Sequence changes in a minibinder designed against DNA ligase 1-like

The target was DNA ligase 1-like from Boreoeutheria, possibly a single domain of it, with the sequence: MDCDSAEVSVIPGIQKEEKAAVEKRSQQVLAALKKLNIEADELKKDYLDGVGDTLDLMVIGAYLGRGKRAGRYGGFLLACYDEDTEGLQAICKLGTGFSDEELEEQHQSLQALVLPAPRPYVQAGGAVAPDHWLDPTTVWEVKCADLSLSPIYPAARGLVDKEKGISLRFPRFVRVRKDKMPEEATTGAEVADLYWRQSQIQNQQYEDSDTDLEDFF

The starting minibinder had the sequence: MTEEERKEFFEEIVLSILEAFESDEPEESIIEVLKNNFPDEYKLYKSILFTVIWIAENLEKNDEDFLVDQGEEQLEEIFLEVEKEKKKKKKQ

Predicted structure:
Amino acid sequence: MDCDSAEVSVIPGIQKEEKAAVEKRSQQVLAALKKLNIEADELKKDYLDGVGDTLDLMVIGAYLGRGKRAGRYGGFLLACYDEDTEGLQAICKLGTGFSDEELEEQHQSLQALVLPAPRPYVQAGGAVAPDHWLDPTTVWEVKCADLSLSPIYPAARGLVDKEKGISLRFPRFVRVRKDKMPEEATTGAEVADLYWRQSQIQNQQYEDSDTDLEDFF
Amino acid sequence: MTEEERKEFFEEIVLSILEAFESDEPEESIIEVLKNNFPDEYKLYKSILFTVIWIAENLEKNDEDFLVDQGEEQLEEIFLEVEKEKKKKKKQ
Repeated sequence: MDCDSAEVSVIPGIQKEEKAAVEKRSQQVLAALKKLNIEADELKKDYLDGVGDTLDLMVIGAYLGRGKRAGRYGGFLLACYDEDTEGLQAICKLGTGFSDEELEEQHQSLQALVLPAPRPYVQAGGAVAPDHWLDPTTVWEVKCADLSLSPIYPAARGLVDKEKGISLRFPRFVRVRKDKMPEEATTGAEVADLYWRQSQIQNQQYEDSDTDLEDFF
Repeated sequence: MTEEERKEFFEEIVLSILEAFESDEPEESIIEVLKNNFPDEYKLYKSILFTVIWIAENLEKNDEDFLVDQGEEQLEEIFLEVEKEKKKKKKQ
């Protein structure tokens, strides 16, 4: 695998550095993972397959691309379905997982869905407002490494934590679910259930003999 | 921890990793930085290193600024989870 990403200016809190130096740092991170006995491919498999299930999420917004994605969308805002309000709650941003053909197809189809303002039943919470709000008729199947409590996203807020929602880590596009209507998207309750199951699995894998299993949220 | 304290904490970790790149054995130095700062928090250093790998693998085909923004969001969320686990262990 070639992780030669000369443009790794993405370490948080760091100004962009010279690309050659960033490339060298990326290779050294991979070597450190190897010495920690964390094989990069195996760790990615554990993280990316961690919850086991995919989620079916509504596309509610898009961010205009910059740099390599100029002239196309660079990322998308996704939401789960909230049964209590019959609305949509933002859960994550997503920009990866597409083949070139898939990205082009989605770019073309989503441009037809642009709205002048979000639907009143869309809750974006603290998410950065997308450049284009989209009529939520498109459902994507998405995989992620795991789920985290989020002070930003409103998805499943109140079901696991009284003040925080839940977001997806390392989400990636799998495919379009042309067979699903918006109300058939993954619900906030299902997101909360996945979060609880994830916590039980991670505690067993990591270390479950240390203390009582009070890591359940 | 306040938002400003989290920012400083991550900046210190990133700077320590950058300094480790200049050492005679960069891989071992990166490992030492992680273990010295997160001795009992295997989840956190796995997630930090995985975030770097994820970003590196996706830069070629994707919006760099979008990936940076996403990575920053995800690191803050994982840090908050780790802090919650520290509080549980302190109850003993």

All structures, and the consequences of every mutation, were predicted by computation rather than measured.

The first trial introduced D40L/K61I/E81V into the binder. D40 had grazed target Y206, the K61 backbone had hydrogen-bonded to target R69, and E81 had contacted target L149 and Y195. Predicted binding was essentially unchanged, so the starting design remained the current lead. L40 reached target L36, whereas V81 had no stable partner. I61 kept the bond to R69, as a main-chain interaction can despite a new side chain.

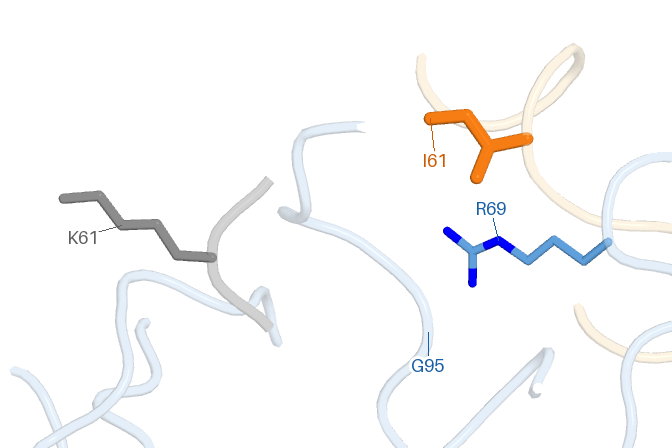
K61I near target R69 and G95, with the old binder overlaid on the new pose (old side chain gray, new one orange, target residues blue). In every panel, a dashed line is a polar contact in that particular model; the text counts only contacts that most of the models share.

The second trial tested K43R, at a lysine that lightly touched target Q202. The variant outperformed the starting design in silico and became the current lead. The binder shifted, but R43 formed no persistent contact, so the contacts did not explain the gain.

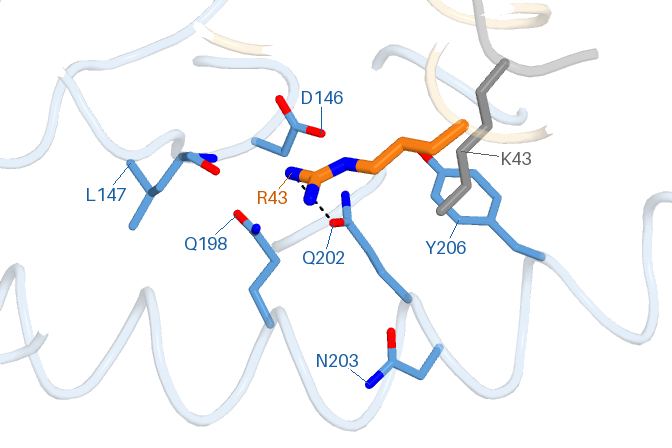
K43R with target Q198, Q202, N203 and Y206.

The third trial combined E22M/E64D/F66M. E22 had brushed target R25, E64 had no regular partner, and F66 had lain against target Y63, G74, G75 and K93 to G95. Predicted binding was much weaker, and the mutations were discarded. M66 retained only target K93, M22 made no lasting contact, and D64 grazed target R66. A flat ring probably covers this glycine-rich surface better than a flexible methionine, although F66M was not tested alone.

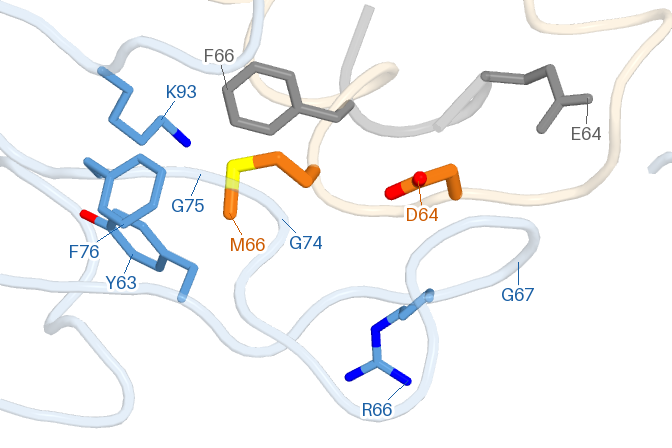
F66M and E64D with target Y63, R66, G74, G75 and K93.

In the fourth trial, L15I/E77V/E81N, L15 had been out of contact, E77 had hydrogen-bonded to target S150 and S167, and E81 had skimmed target L149. The variant performed on a par with the current lead and was not retained. V77 rested on target P151 and N81 hydrogen-bonded to target K164, perhaps offsetting the lost bonds to the serines.

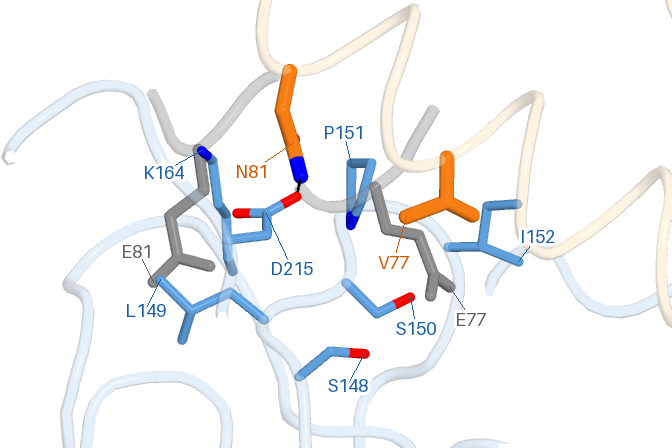
E77V and E81N with target L149, S150, P151 and K164.

The fifth trial introduced I53W/E57K/K84S. I53 had contacted target L43, E57 had no stable partner in the current lead, and K84 had formed a salt bridge with target D161. The modelled interface improved, and all three mutations were carried forward. In a shifted pose, W53 lay against target R25, S26, V29, L43 and L48 and hydrogen-bonded to S26. K57 met target V22, while S84 only grazed target K164. The indole, offering both a broad nonpolar face and a hydrogen-bond donor, was a plausible contributor, but its effect was not isolated.

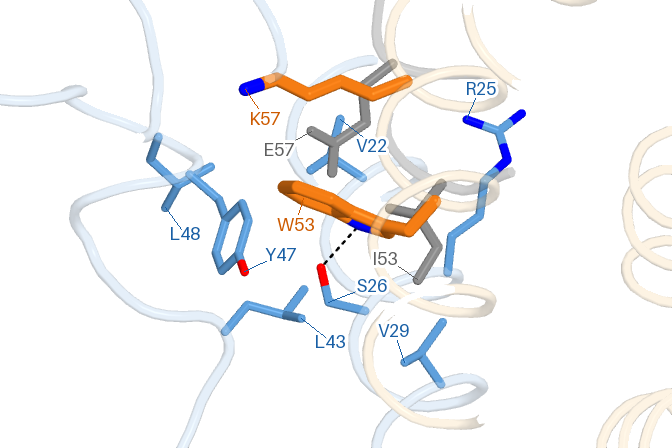
I53W and E57K with target V22, R25, S26, V29 and L43, the old binder overlaid on the new pose.

The sixth trial tested R43Y/F50I/W54A. R43 had by now engaged target D215 to F217, F50 had contacted target V29, L43 and Y47, and W54 had rested on target F170. The variant underperformed severely in silico and was dropped. Y43 lost the target's tail, I50 moved to target D46, and A54 touched target Y47 and F170. Binder residues 26 to 28 also lost contacts, suggesting that removing aromatic bulk may have altered how the whole binder sat.

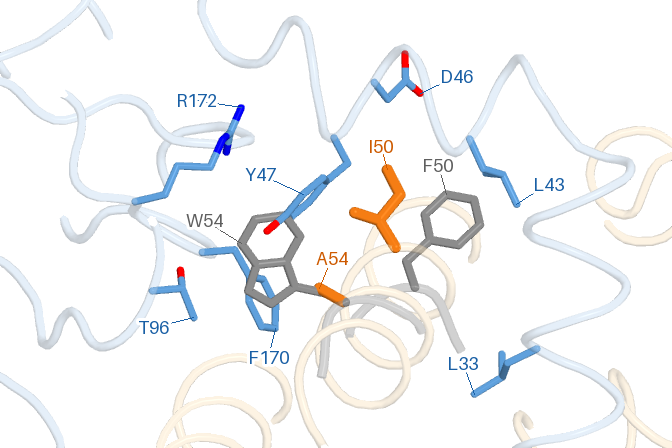
F50I and W54A with target L43, D46, Y47 and F170.

The seventh trial, K57E, reverted the lysine lying against target V22. Predicted binding hardly changed, and K57 stayed. E57 kept that contact and added a salt bridge to target R25. Either charge therefore seemed acceptable, which pointed to the other mutations as the source of the fifth trial's gain.

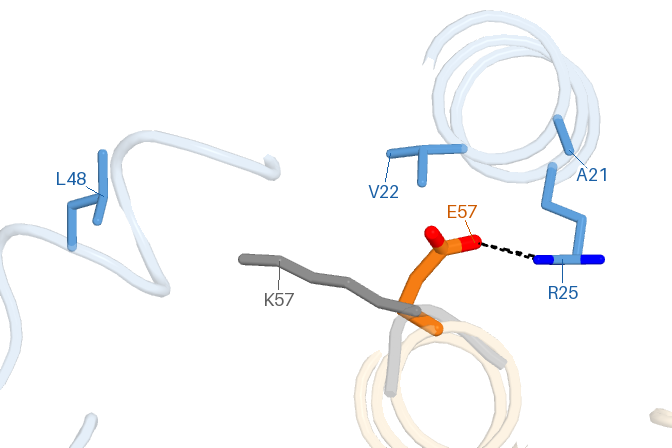
K57E with target A21, V22, R25 and L48.

The eighth trial combined Y45F/K46Y/E81R. Y45 had contacted target L36 and I38, K46 had touched target L33 and A40, and E81 had paired with target K164. The modelled interface deteriorated, leaving the current lead in place. F45 and Y46 preserved the earlier packing, and Y46 added target L43 and a hydrogen bond to target D46, but R81 lost the salt bridge. Reversing the charge near a target lysine may have outweighed those additions.

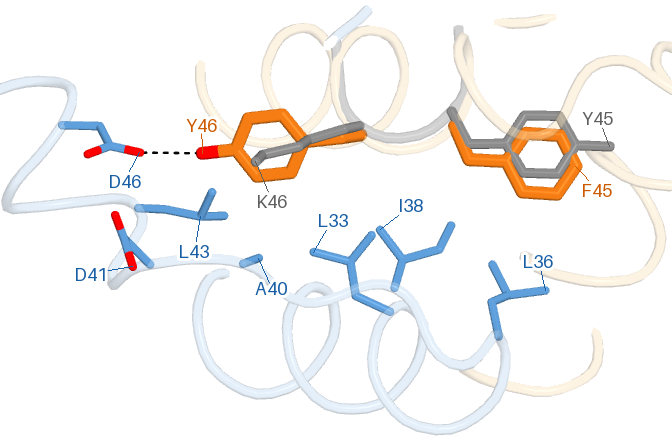
K46Y and Y45F with target L33, L36, I38, L43 and D46.

In the ninth trial, N58Q/I78V/E85Y, N58 had rested on target T96 and I78 on target R169, while E85 had no regular partner. The set was predicted to impair binding greatly and was rejected. The binder adopted a different pose, with Q58 and Y85 unengaged and V78 scarcely reaching R169. Side-chain length may matter at positions 58 and 78, though the rearrangement obscured individual effects.

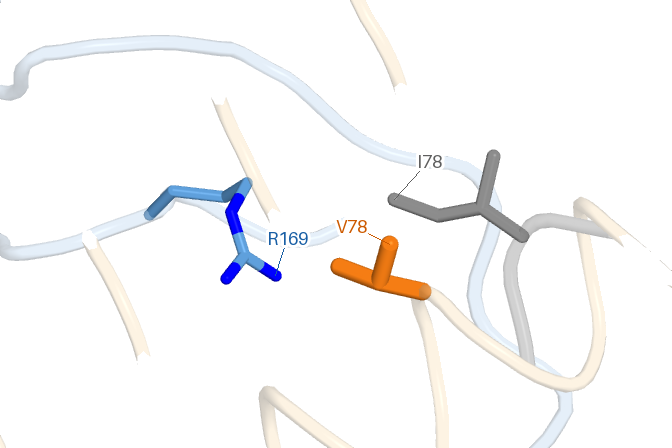
I78V with target R169, the old binder overlaid on the new pose.

The tenth trial introduced F21Y/E60R/E81D. F21 had contacted target Q28 and V29, E60 had sat near the similarly charged target E18, and E81 had paired with target K164. The variant underperformed the current lead by a wide margin in silico and was set aside. It could not be placed reliably on the target, so no contacts were available to explain the result.

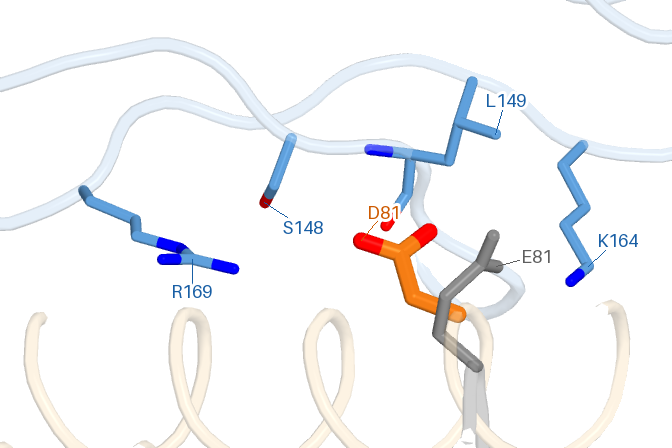
E81D with target S148, L149, K164 and R169, the variant overlaid on the earlier design's pose.

The eleventh trial tested S84D, at a serine in marginal contact with target K164. Predicted binding was comparable, and S84 was kept. D84 formed no lasting salt bridge or other target contact, suggesting that this position contributed little.

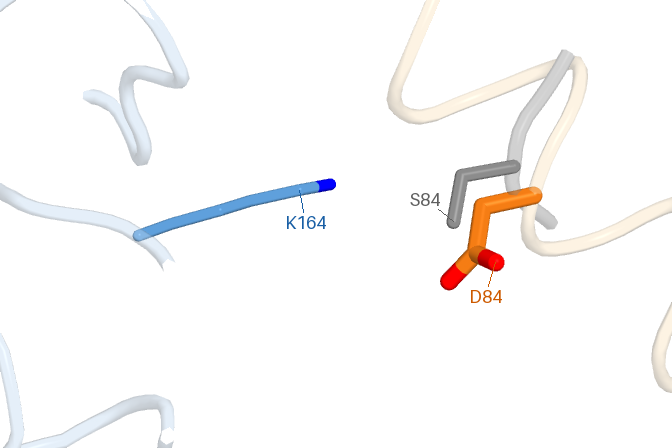
S84D with target K164.

The twelfth trial combined Q74E/E77M/V82M. Q74 had hydrogen-bonded to the backbone of target F170, E77 had bonded to target S150 and S167, and V82 had touched target F217. Predicted binding was weaker, and the current lead stood. E74 kept its bond and gained a salt bridge to target R169, but M77 made only glancing contacts and M82 none that persisted. Methionine could not replace the serine bonds, yet their loss had been tolerated in the fourth trial, so the other mutations or the shifted pose probably contributed.

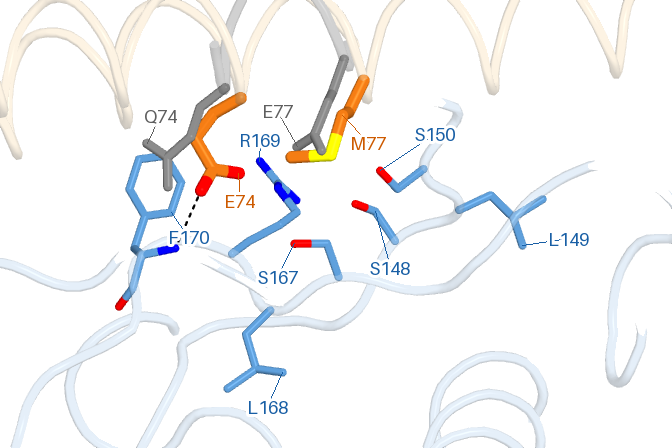
E77M and Q74E with target S150, S167, R169 and F170.

The thirteenth trial made the single mutation I30L, where the isoleucine had rested on target A32. The modelled interface deteriorated, and I30 was retained. L30 contacted target K35 and L36 instead, while binder F21, P26 and E27 lost their respective contacts with target V29, Q28 and A31. The two side chains are equal in size, so the branching of isoleucine probably helped align the binder along this target helix.

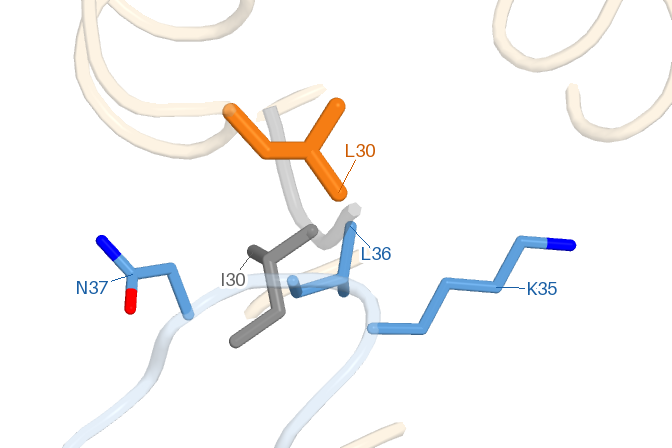
I30L with target K35, L36 and N37, the old binder overlaid on the new pose.

The fourteenth trial, D63H, altered a loop residue that had contacted target G65, R69 and G74 and hydrogen-bonded to the backbone of target R66. The mutation was predicted to impair binding and was not adopted. The binder took a different pose, in which H63 only brushed target R66 to K68. A small, negatively charged acceptor likely suits this basic loop better than a bulkier, mostly neutral ring.

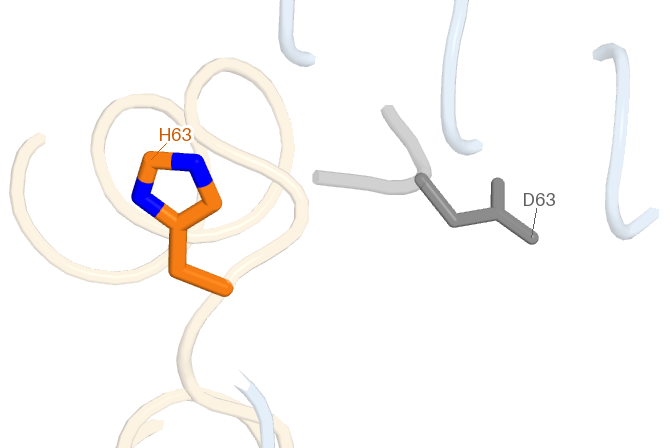
D63H, with the old binder overlaid on the new pose and no target residue near enough to draw.

The fifteenth trial introduced Y42P/E60D/K61G. Y42 had grazed target I38, E60 had lain close to target E18, and K61 had lightly touched target E18 and R69. Predicted binding was stronger, and this variant became the current lead. The mutated positions changed little in their contacts, with D60 still near the like charge of E18. Elsewhere, binder K57 gained target L48 and binder D65 lost a salt bridge to target R66. The contacts offered no clear explanation, although proline and glycine may have suited the two ends of the binder's third helix.

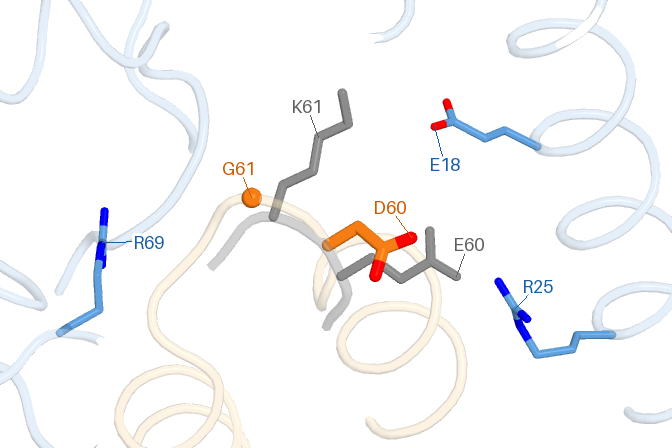
E60D and K61G with target E18, R25 and R69.

The sixteenth trial tested F21K/E28L/Q74N. F21 had lain against target R25 and V29, E28 had formed a salt bridge with target K35, and Q74 had contacted target F170. The modelled interface deteriorated sharply, and the set was discarded. N74 still touched F170, but K21 and L28 were disengaged, and binder P26 and E27 also lost contacts. Placing a lysine near target R25 while removing an acidic partner of target K35 probably loosened this part of the interface.

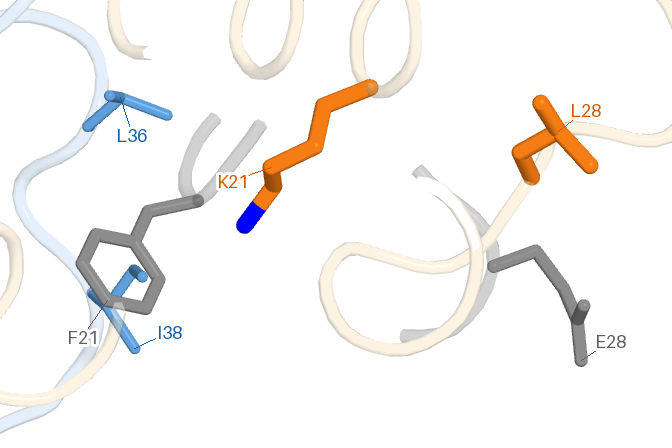
F21K and E28L with target L36 and I38, the old binder overlaid on the new pose.

The seventeenth trial, V82A, shortened a residue with no persistent target contact in the current lead. The two designs performed similarly in silico, and V82 stayed. A82 was likewise unengaged, consistent with a peripheral position in this pose.

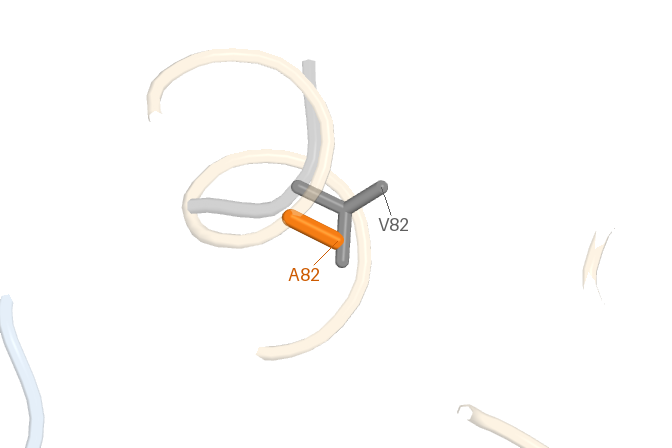
V82A, with the old binder overlaid on the new pose and no target residue within drawing range.

The eighteenth trial combined Y45K/W54S/N62L. Y45 had contacted target L36 and I38, W54 target F170, and N62 target T96. The set was predicted to improve binding and was adopted. L62 spread across target R69, G95 and T96, and S54 still touched F170. K45 left the interface, but as the pose shifted, binder L34 and F38 took over target L36 and I38. Broader nonpolar packing by L62 may have helped, though no mutation was tested separately. The tolerance of serine at position 54 also suggested that losing the tryptophan was not the main problem in the sixth trial.

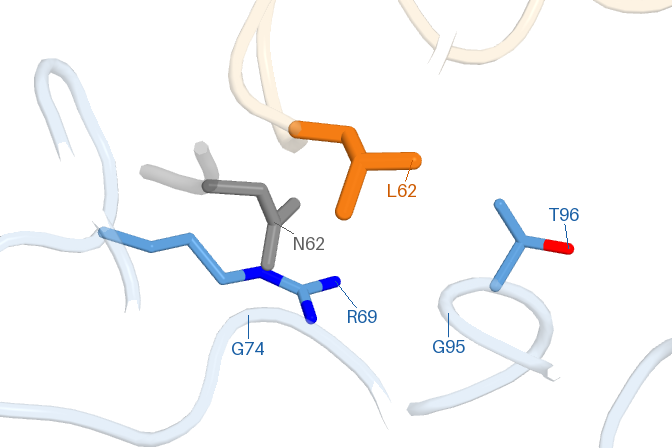
N62L with target R69, G74, G95 and T96, the old binder overlaid on the new pose.

This variant was the best design overall and far outperformed the start in silico. It carried Y42P/K43R/Y45K/I53W/W54S/E57K/E60D/K61G/N62L/K84S, and its interface was predicted with confidence.

Its sequence was: MTEEERKEFFEEIVLSILEAFESDEPEESIIEVLKNNFPDEPRLKKSILFTVWSIAKNLDGLDEDFLVDQGEEQLEEIFLEVESEKKKKKKQ

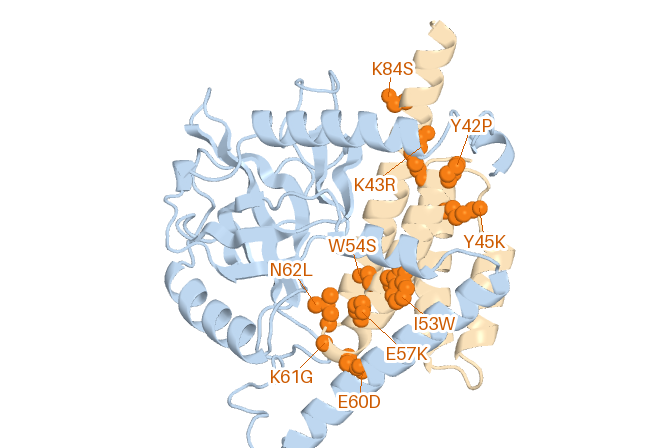
The final complex, with the target pale blue, the binder pale orange and side chains differing from the start as orange spheres.

Taken together, the predictions favored a binder that covered the target's helical surface from R25 to Y47 with nonpolar side chains. Binder F21, F50 and W53 supplied aromatic faces, with F50 also reaching target F170, while acidic E27 and E28 paired with target K35. Position 30 preferred isoleucine to leucine. Around the target's basic loop and neighboring glycine-rich strands, the favored arrangement was leucine at binder position 62, aspartate at 63 and phenylalanine at 66. In the binder's fourth helix, Q74 bonded to the backbone of target F170, I78 lay against target R169, and E77 and E81 made polar contacts that appeared partly replaceable.

The predictions tolerated either charge at binder position 57, a small residue at 54, alanine at 82 and aspartate at 84, and preferred arginine to lysine at 43 for unclear reasons. They disfavored I30L and D63H individually, along with every combination that replaced F21, F50 or F66 or shortened I78, although the evidence for those positions came only from grouped mutations.